# A nanobody against CRADD: substitutions at the interface

## The starting design

The target is death domain-containing protein CRADD isoform X2 from the stingray family Dasyatidae, and the sequence may cover just one domain. The binder is a 112-residue nanobody (VHH). All structures and binding effects here are computed rather than measured, and they may be mistaken.

Target: MEPKQRRILRRLRLELADQLRVEQLVQYLYQERVVSQNFLEELEAEPVSVRRTLKLLDYLPGRGPRAFAAFIESLRDEFPWLCRRLEEEERAEDEPEPPEDGLLWLTYKTRL

Starting binder: EVQLVESGGGLVQAGGSLRLSCVASGITLSGKAMAWYRQPPGNERDWVATIGRHGIYYADSVKGRFTVSRDNAKNTLYLQMNSLEPEDTATYYCWDVTSDIWGQGTLVTVSS

Predicted structure:
């Protein structure tokens, strides 16, 4: 998982934990080989929904370069607002803070 | 024991306004992620809006026309719908996202 994607998951950790039910996601993530059978069993042993979400969020960074994209895709049907939120954050990480409407100020990214 | 009851639906002419209410019992709405969904006649249930601790999100089709709010003292979620169009005709549901509890819905019919 790329450093920018790790930063996004850290920044949105509480927002995701507050709004997500991982039961809808894990079968897709298993199909895509992002989560293992052992991890599914670990989640099943955790009765608290918020804690299941946090376990998934802690697990994903170690699951290879496709884990973040697969996580976003797993949200699309049931949690479209979280899917949109993560996509917006990834785009924001890729773009410098440009002046709107072509402002002629020194860009912030030059830092002087 | 936990119930969500929607109300405020009805027949309205295009360009009109309605305010839907979702009253919760057996749970406290404060700080919870709550969503509005709608099911147009003969179609799948579509996401409308979500209100959580960290933000409020709208589907593109309702943005600028619909407003979600919450009254914690009345344990009630609201959906203010302005500039209604015939395409807004649907049964509207509120959803407690983390507990996976749905209301029974309230019908909104927008006539041309």

Residues are numbered sequentially along each chain, without an antibody numbering scheme. Substitutions are always in the binder, and each mutant is compared with the parent, the best design up to that point.

The nanobody covers two stretches of the target. On one, binder H54 lies against target L14 and E15, binder Y57 hydrogen-bonds to E15, and binder R53 forms a salt bridge with target D18. Binder A33 and V97 touch target Q19, while binder T98 and D100 meet target R21.

The other stretch centres on target W81, which is surrounded by binder Y37, W47, T50, Y57 and V97. Nearby, binder W95 rests on target F79, and binder D60 pairs with target R84.

## CDR2 tyrosines and the CDR3 edge

The mutant Y57F/Y58L/D100P is predicted to be far worse than the parent. In the parent, binder Y57 bonds to target E15 and lies against W81 and R85, the backbone of binder Y58 bonds to target R84, and binder D100 touches target R21. Phenylalanine lacks the tyrosine hydroxyl, and proline restricts the backbone. Either could matter, but the mutant has no reliable pose to inspect.

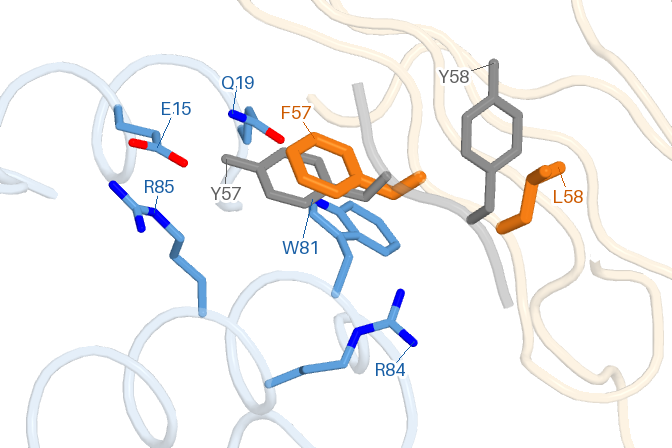
Y57F and Y58L near target E15, W81 and R84, with old side chains in gray, new ones in orange and target residues in blue. The close-ups each come from a single predicted structure, whose polar contacts are dashed; the text follows the consensus of the predictions, so the two can differ.

For H54F/Y57R/Y58E, predicted affinity falls sharply relative to the parent. The ring beside target L14 and E15 becomes larger and nonpolar, and both tyrosines become charged. Arginine at binder position 57 might pair with target E15, but it would also sit near target R85. The model cannot place this mutant with confidence, and the effects of its substitutions cannot be separated.

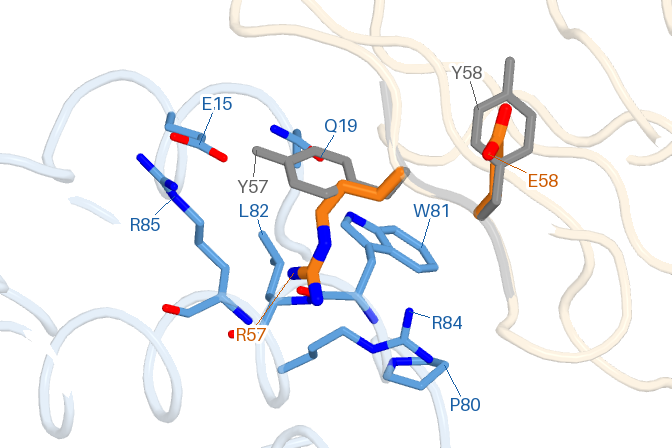
Y57R and Y58E laid onto the parent's pose, near target E15, W81, R84 and R85.

Against the parent, Y57H roughly ties on predicted affinity. The smaller ring still lies against target W81, but gives up the bond to E15 and the contact with R85. Elsewhere, binder T98 reaches target Q19, binder Y37 leaves target W81, and binder K63 comes close to the like-charged target R84. The tie suggests that the E15 bond is dispensable, at least while a ring stays on W81. Y57 is retained.

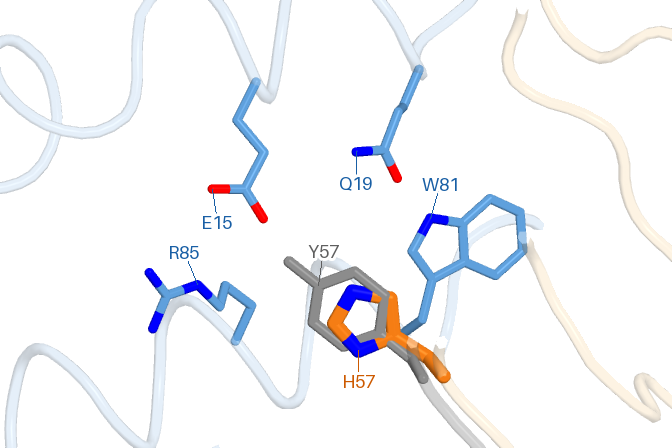
Y57H beside target E15, W81 and R85.

Predicted binding under W95K/V97Y/D100E is severely impaired. In the parent, binder W95 covers target F79, and binder V97 fits among target Q19, F79 and W81. The mutant puts a charge and a bulky ring at these positions and lengthens the acid next to target R21. Crowding at position 97 is plausible, though no dependable pose emerges to confirm it.

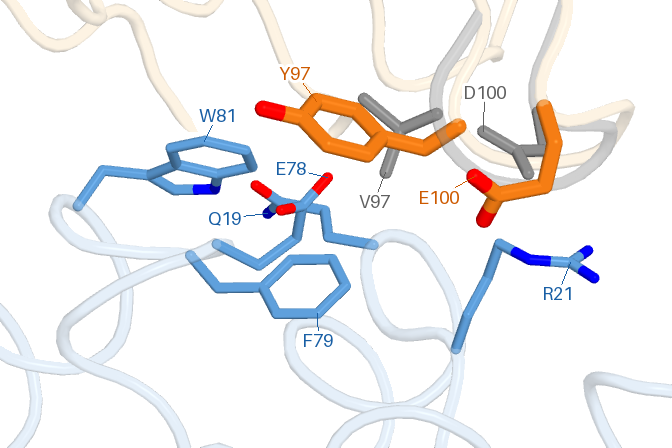
V97Y and D100E laid onto the parent's pose, near target Q19, R21, F79 and W81.

For D100E alone, the predicted outcome is a large loss of affinity. Binder D100 lies against target R21, and glutamate keeps its charge while adding one methylene. Even so, the mutant has no convincing placement, which the parent's contacts do not explain. Since D100E is this costly by itself, the preceding mutant says little about W95K or V97Y.

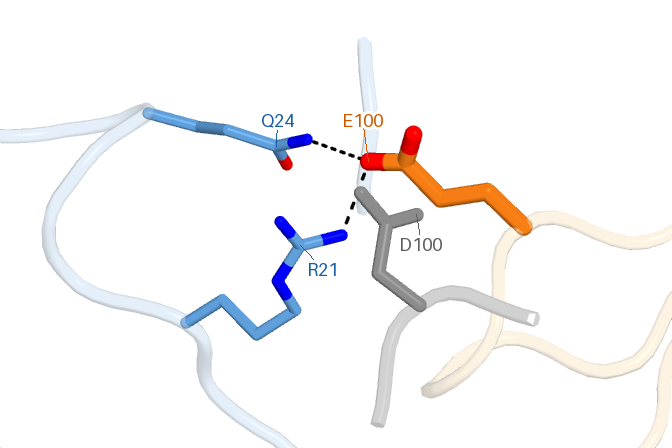
D100E near target R21 and Q24.

With Y57K/Y58D, the model flags a possible large affinity loss. Lysine and aspartate might seem to complement target E15 and R84, but no trustworthy pose forms. Binder Y58 bonds to R84 through its backbone, so an acidic side chain there need not help, and lysine removes the ring from target W81. Neither substitution is tested alone, and the parent is unchanged.

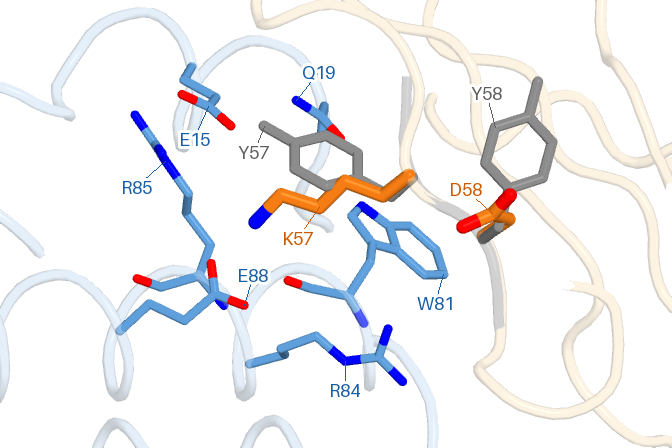
Y57K and Y58D laid onto the parent's pose, near target E15, W81, R84 and R85.

## Around target D18, E78 and W81

The mutant R53Y is computed to be much worse than the parent. Binder R53 forms a salt bridge with target D18, and with tyrosine the binding mode becomes uncertain. A rigid, bulky ring may be unable to present a hydrogen-bond donor where this carboxylate can use it.

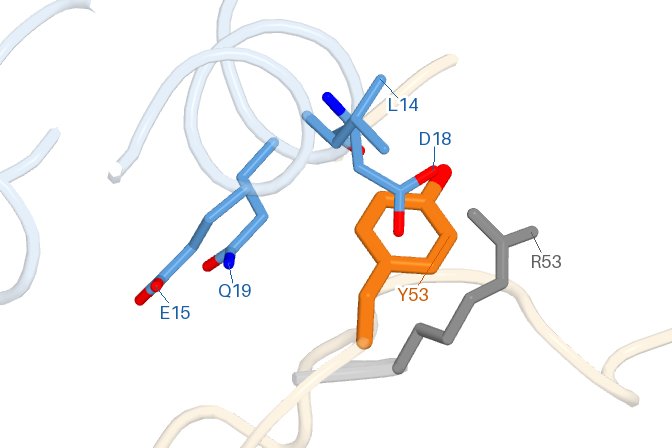
R53Y laid onto the parent's pose, near target L14, E15, D18 and Q19.

For W95R, predicted affinity about matches that of the parent. The tryptophan rests on target F79, whereas arginine forms a salt bridge with target E78 and a hydrogen bond to its backbone. Binder Y37 loses contact with target W81, and binder Y57 with target R85. The polar gains seem to offset the lost packing, and W95 stays.

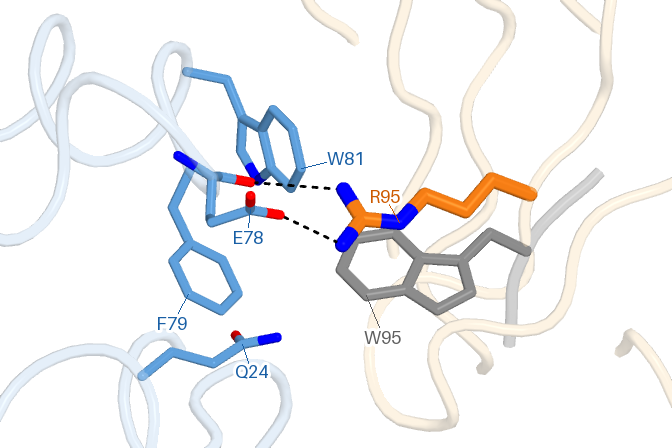
W95R beside target E78, F79 and W81.

Against the parent, H54D/W95L/D100T loses heavily on predicted affinity. Aspartate replaces the ring on target L14 and E15, leucine offers less surface to target F79, and threonine changes the contact with target R21. Repulsion between binder D54 and target E15 or D18 is a reasonable suspect. With several substitutions and no reliable pose, it remains a guess.

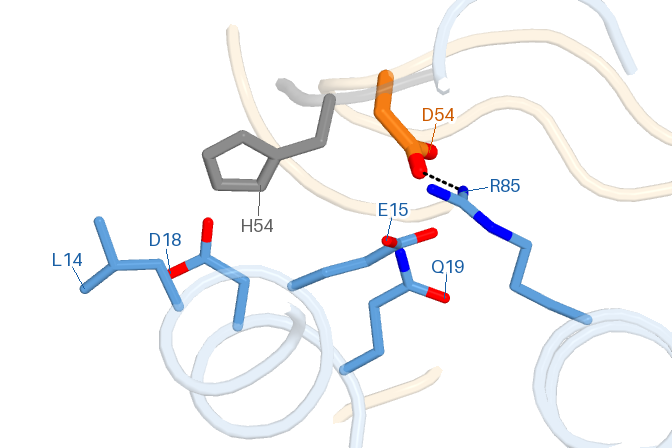
H54D near target L14, E15 and D18.

Modelled binding under T50D is badly impaired. Binder T50 sits against target W81, and the aspartate mutant finds no well-defined position on the target. A carboxylate pressed against the indole would probably shed water without gaining a charged partner.

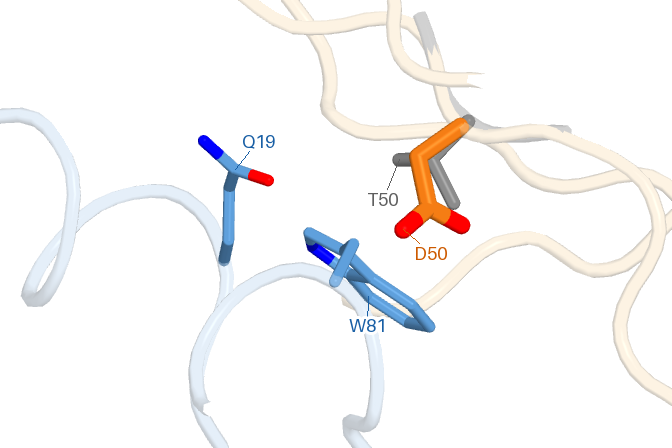
T50D laid onto the parent's pose, near target Q19 and W81.

## The CDR2 turn and the flank of target R21

For H54F/D100N, the predicted outcome is a gain of affinity, and this mutant becomes the parent. Binder F54 keeps the contacts with target L14 and E15 and extends to D18, while binder N100 still touches target R21. Binder T98 picks up target Q19, and binder Y57 lets go of target R85.

Phenylalanine may cover the leucine and the carbon stems of the acids better than histidine does, though neither substitution can be credited alone. The result also suggests that the tyrosine replacements were the problem in H54F/Y57R/Y58E.

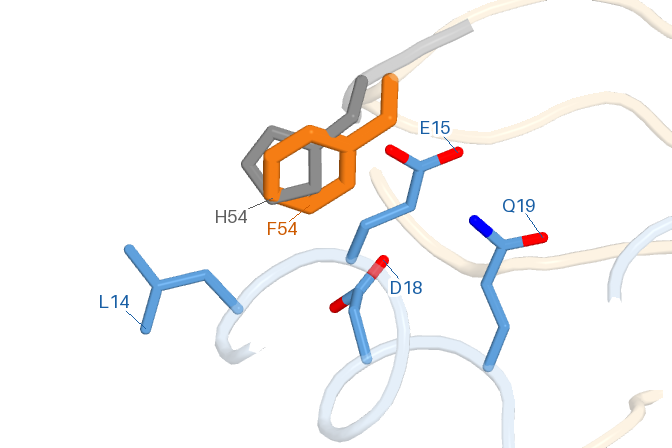
H54F beside target L14, E15 and D18.

With V97H/N100R, the prediction warns of a steep drop in affinity. Binder V97 lies against target F79 and W81, where histidine is larger and more polar. Arginine at binder position 100 brings a positive charge next to target R21. Either mismatch could explain why no credible pose is found.

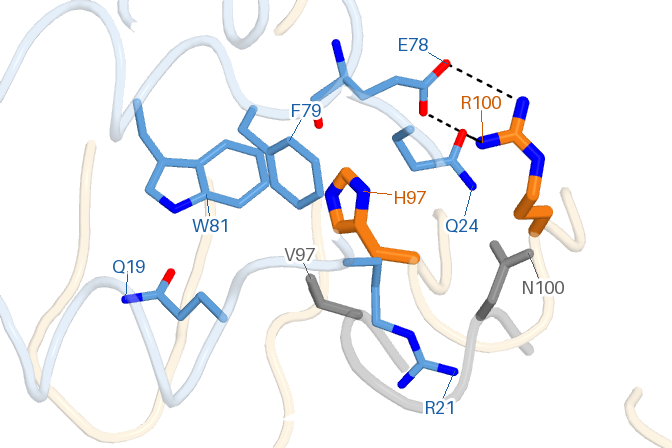
V97H and N100R near target R21, F79 and W81.

The mutant G52S is predicted to be better than the parent and replaces it. Binder G52 has no consistent contact, whereas serine reaches target Q19. Binder R53 also settles against target D18, although binder W95 leaves target F79. As the only substitution, serine earns the credit, probably by filling a small gap beside Q19 and perhaps by steadying the turn.

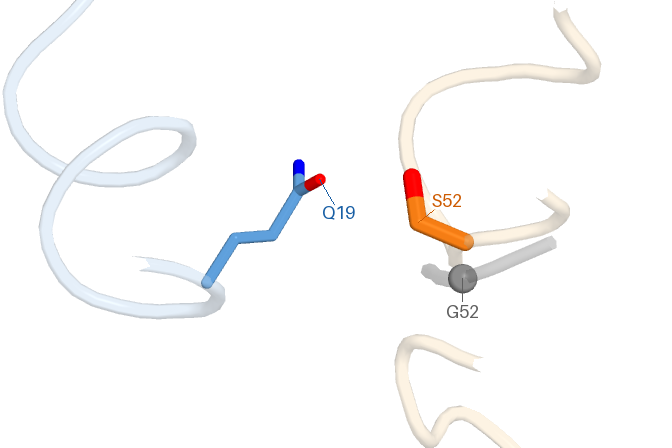
G52S beside target Q19.

For K32N/A33T/S99N, computed affinity is about level with the parent's. Binder position 32 has no lasting contact either way, T33 touches target Q19 as alanine does, and binder N99 only grazes target R21. In CDR3, W95 moves from target W81 to F79. The backbone bond to target R21 passes from binder V97 to T98, and V97 loses target F79. This looks like an even exchange, and nothing is carried forward.

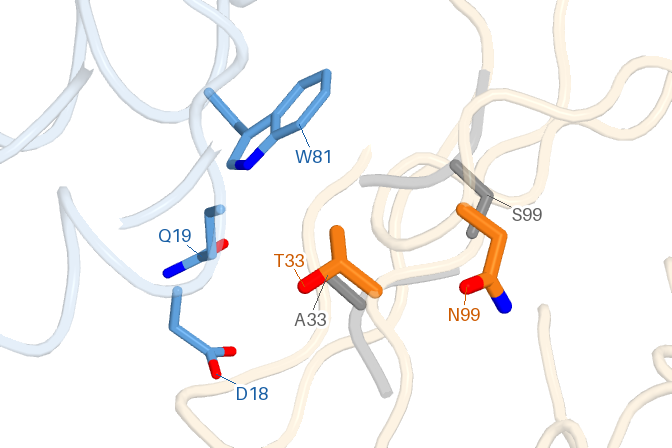
A33T and S99N, with target D18, Q19 and W81.

Against the parent, T98K/N100Q roughly ties on predicted affinity. Binder K98 keeps the contact with target Q19 and bonds to the backbone of target A17 and L20. Binder Q100 stays on target R21 and adds packing and a hydrogen bond with Q24. Binder W95 regains target F79, and binder V97 regains target Q19. However, V97 loses its backbone bond to R21, and binder R53 no longer lies against target D18.

The new bonds may do little more than replace bonds to water, and the parent stands. Glutamine is tolerated here, so length alone is unlikely to explain D100E.

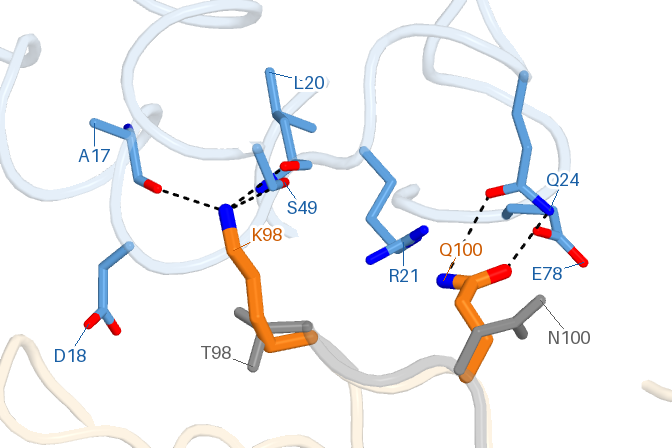
T98K and N100Q near target A17, L20, R21 and Q24.

## CDR1 and the target D18–Q19 patch

Predicted binding under T28S/R53N/I56L is improved, making this mutant the parent. Binder positions 28 and 56 make no regular target contact before or after. At position 53, asparagine replaces the salt bridge and packing on target D18 with a hydrogen bond. Binder Y37 returns to target W81, and binder Y57 gains a bond to target Q19.

A positive charge is evidently not required opposite D18, and a compact donor may fit where tyrosine does not. R53N is not isolated, however, and the other substitutions could contribute through loop shape.

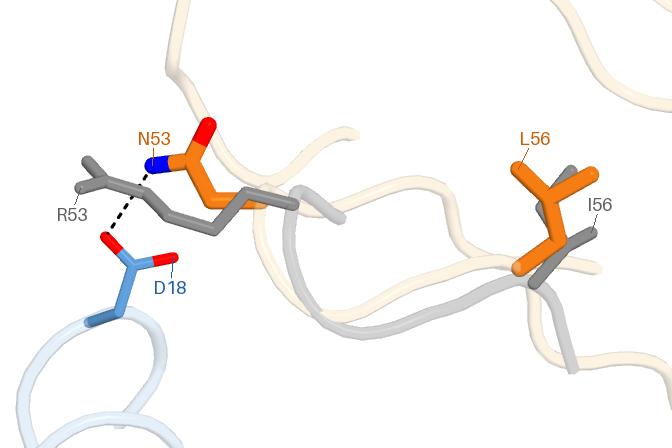
R53N and I56L, with target D18.

For L29I/A33T, the predicted outcome is essentially no change in affinity. Binder position 29 stays clear of the target, and T33 again takes over alanine's contact with target Q19, which binder T98 loses. Threonine appears to fit at position 33 without offering an advantage, so the parent is kept.

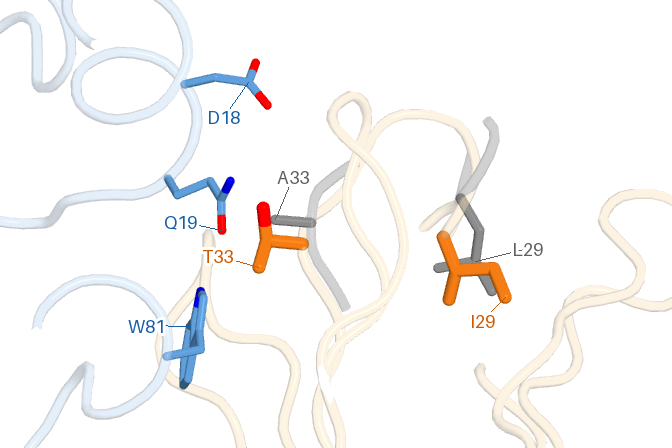
A33T and L29I, with target D18, Q19 and W81.

With A33R/V97K/T98G, the model flags a possible major loss of affinity. In the parent, binder A33 and T98 touch target Q19, while binder V97 sits on target F79 and W81 and bonds to R21 through its backbone. Long, charged side chains may not fit where alanine and valine do, and glycine could loosen CDR3. No reliable pose is available to distinguish these causes.

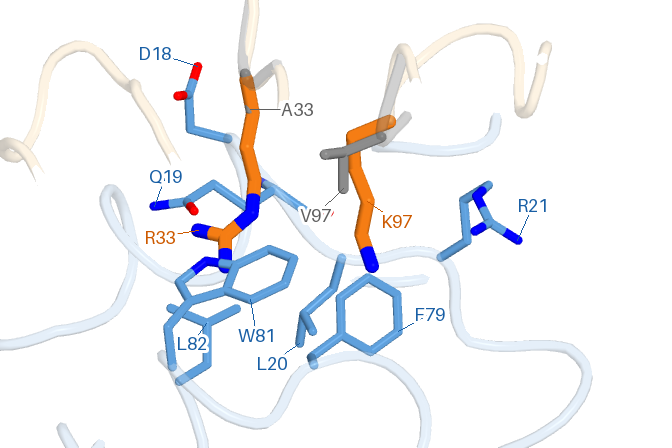
V97K and A33R laid onto the parent's pose, near target Q19, R21, F79 and W81.

## The final design and what the target favors

The best design overall carries T28S/G52S/R53N/H54F/I56L/D100N. It is predicted to bind far better than the starting design, and its interface is modelled with confidence.

Final binder: EVQLVESGGGLVQAGGSLRLSCVASGISLSGKAMAWYRQPPGNERDWVATISNFGLYYADSVKGRFTVSRDNAKNTLYLQMNSLEPEDTATYYCWDVTSNIWGQGTLVTVSS

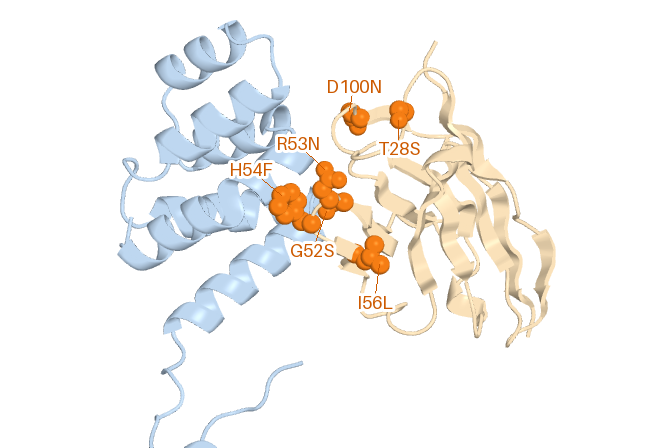
The final complex, with the target in pale blue, the binder in pale orange and side chains that differ from the start as orange spheres.

The predictions favor an uncharged surround for target W81, supplied by binder Y37, W47, T50, Y57, W95 and V97. Position 57 does best with a ring, and position 97 with its compact valine, which also covers target F79. Charge suits the rim, where binder D60 pairs with target R84 and arginine at binder position 95 can reach target E78, though for no net gain.

Along the target helix from L14 to Q19, the favored combination is a nonpolar ring at binder position 54, a compact hydrogen-bond donor at 53 for target D18, and serine at 52, which bonds to target Q19 in the final model. Alanine or threonine suits binder position 33. Beside target R21, the binder does well with a backbone bond from CDR3 and a neutral amide at position 100.

The clearest things to avoid, each predicted to be costly alone, are aspartate at binder position 50, tyrosine at 53 and glutamate at 100. Replacing both CDR2 tyrosines, putting an acid at 54, or putting a large or charged residue at 33 or 97 is also disfavored, although that evidence comes only from combined substitutions.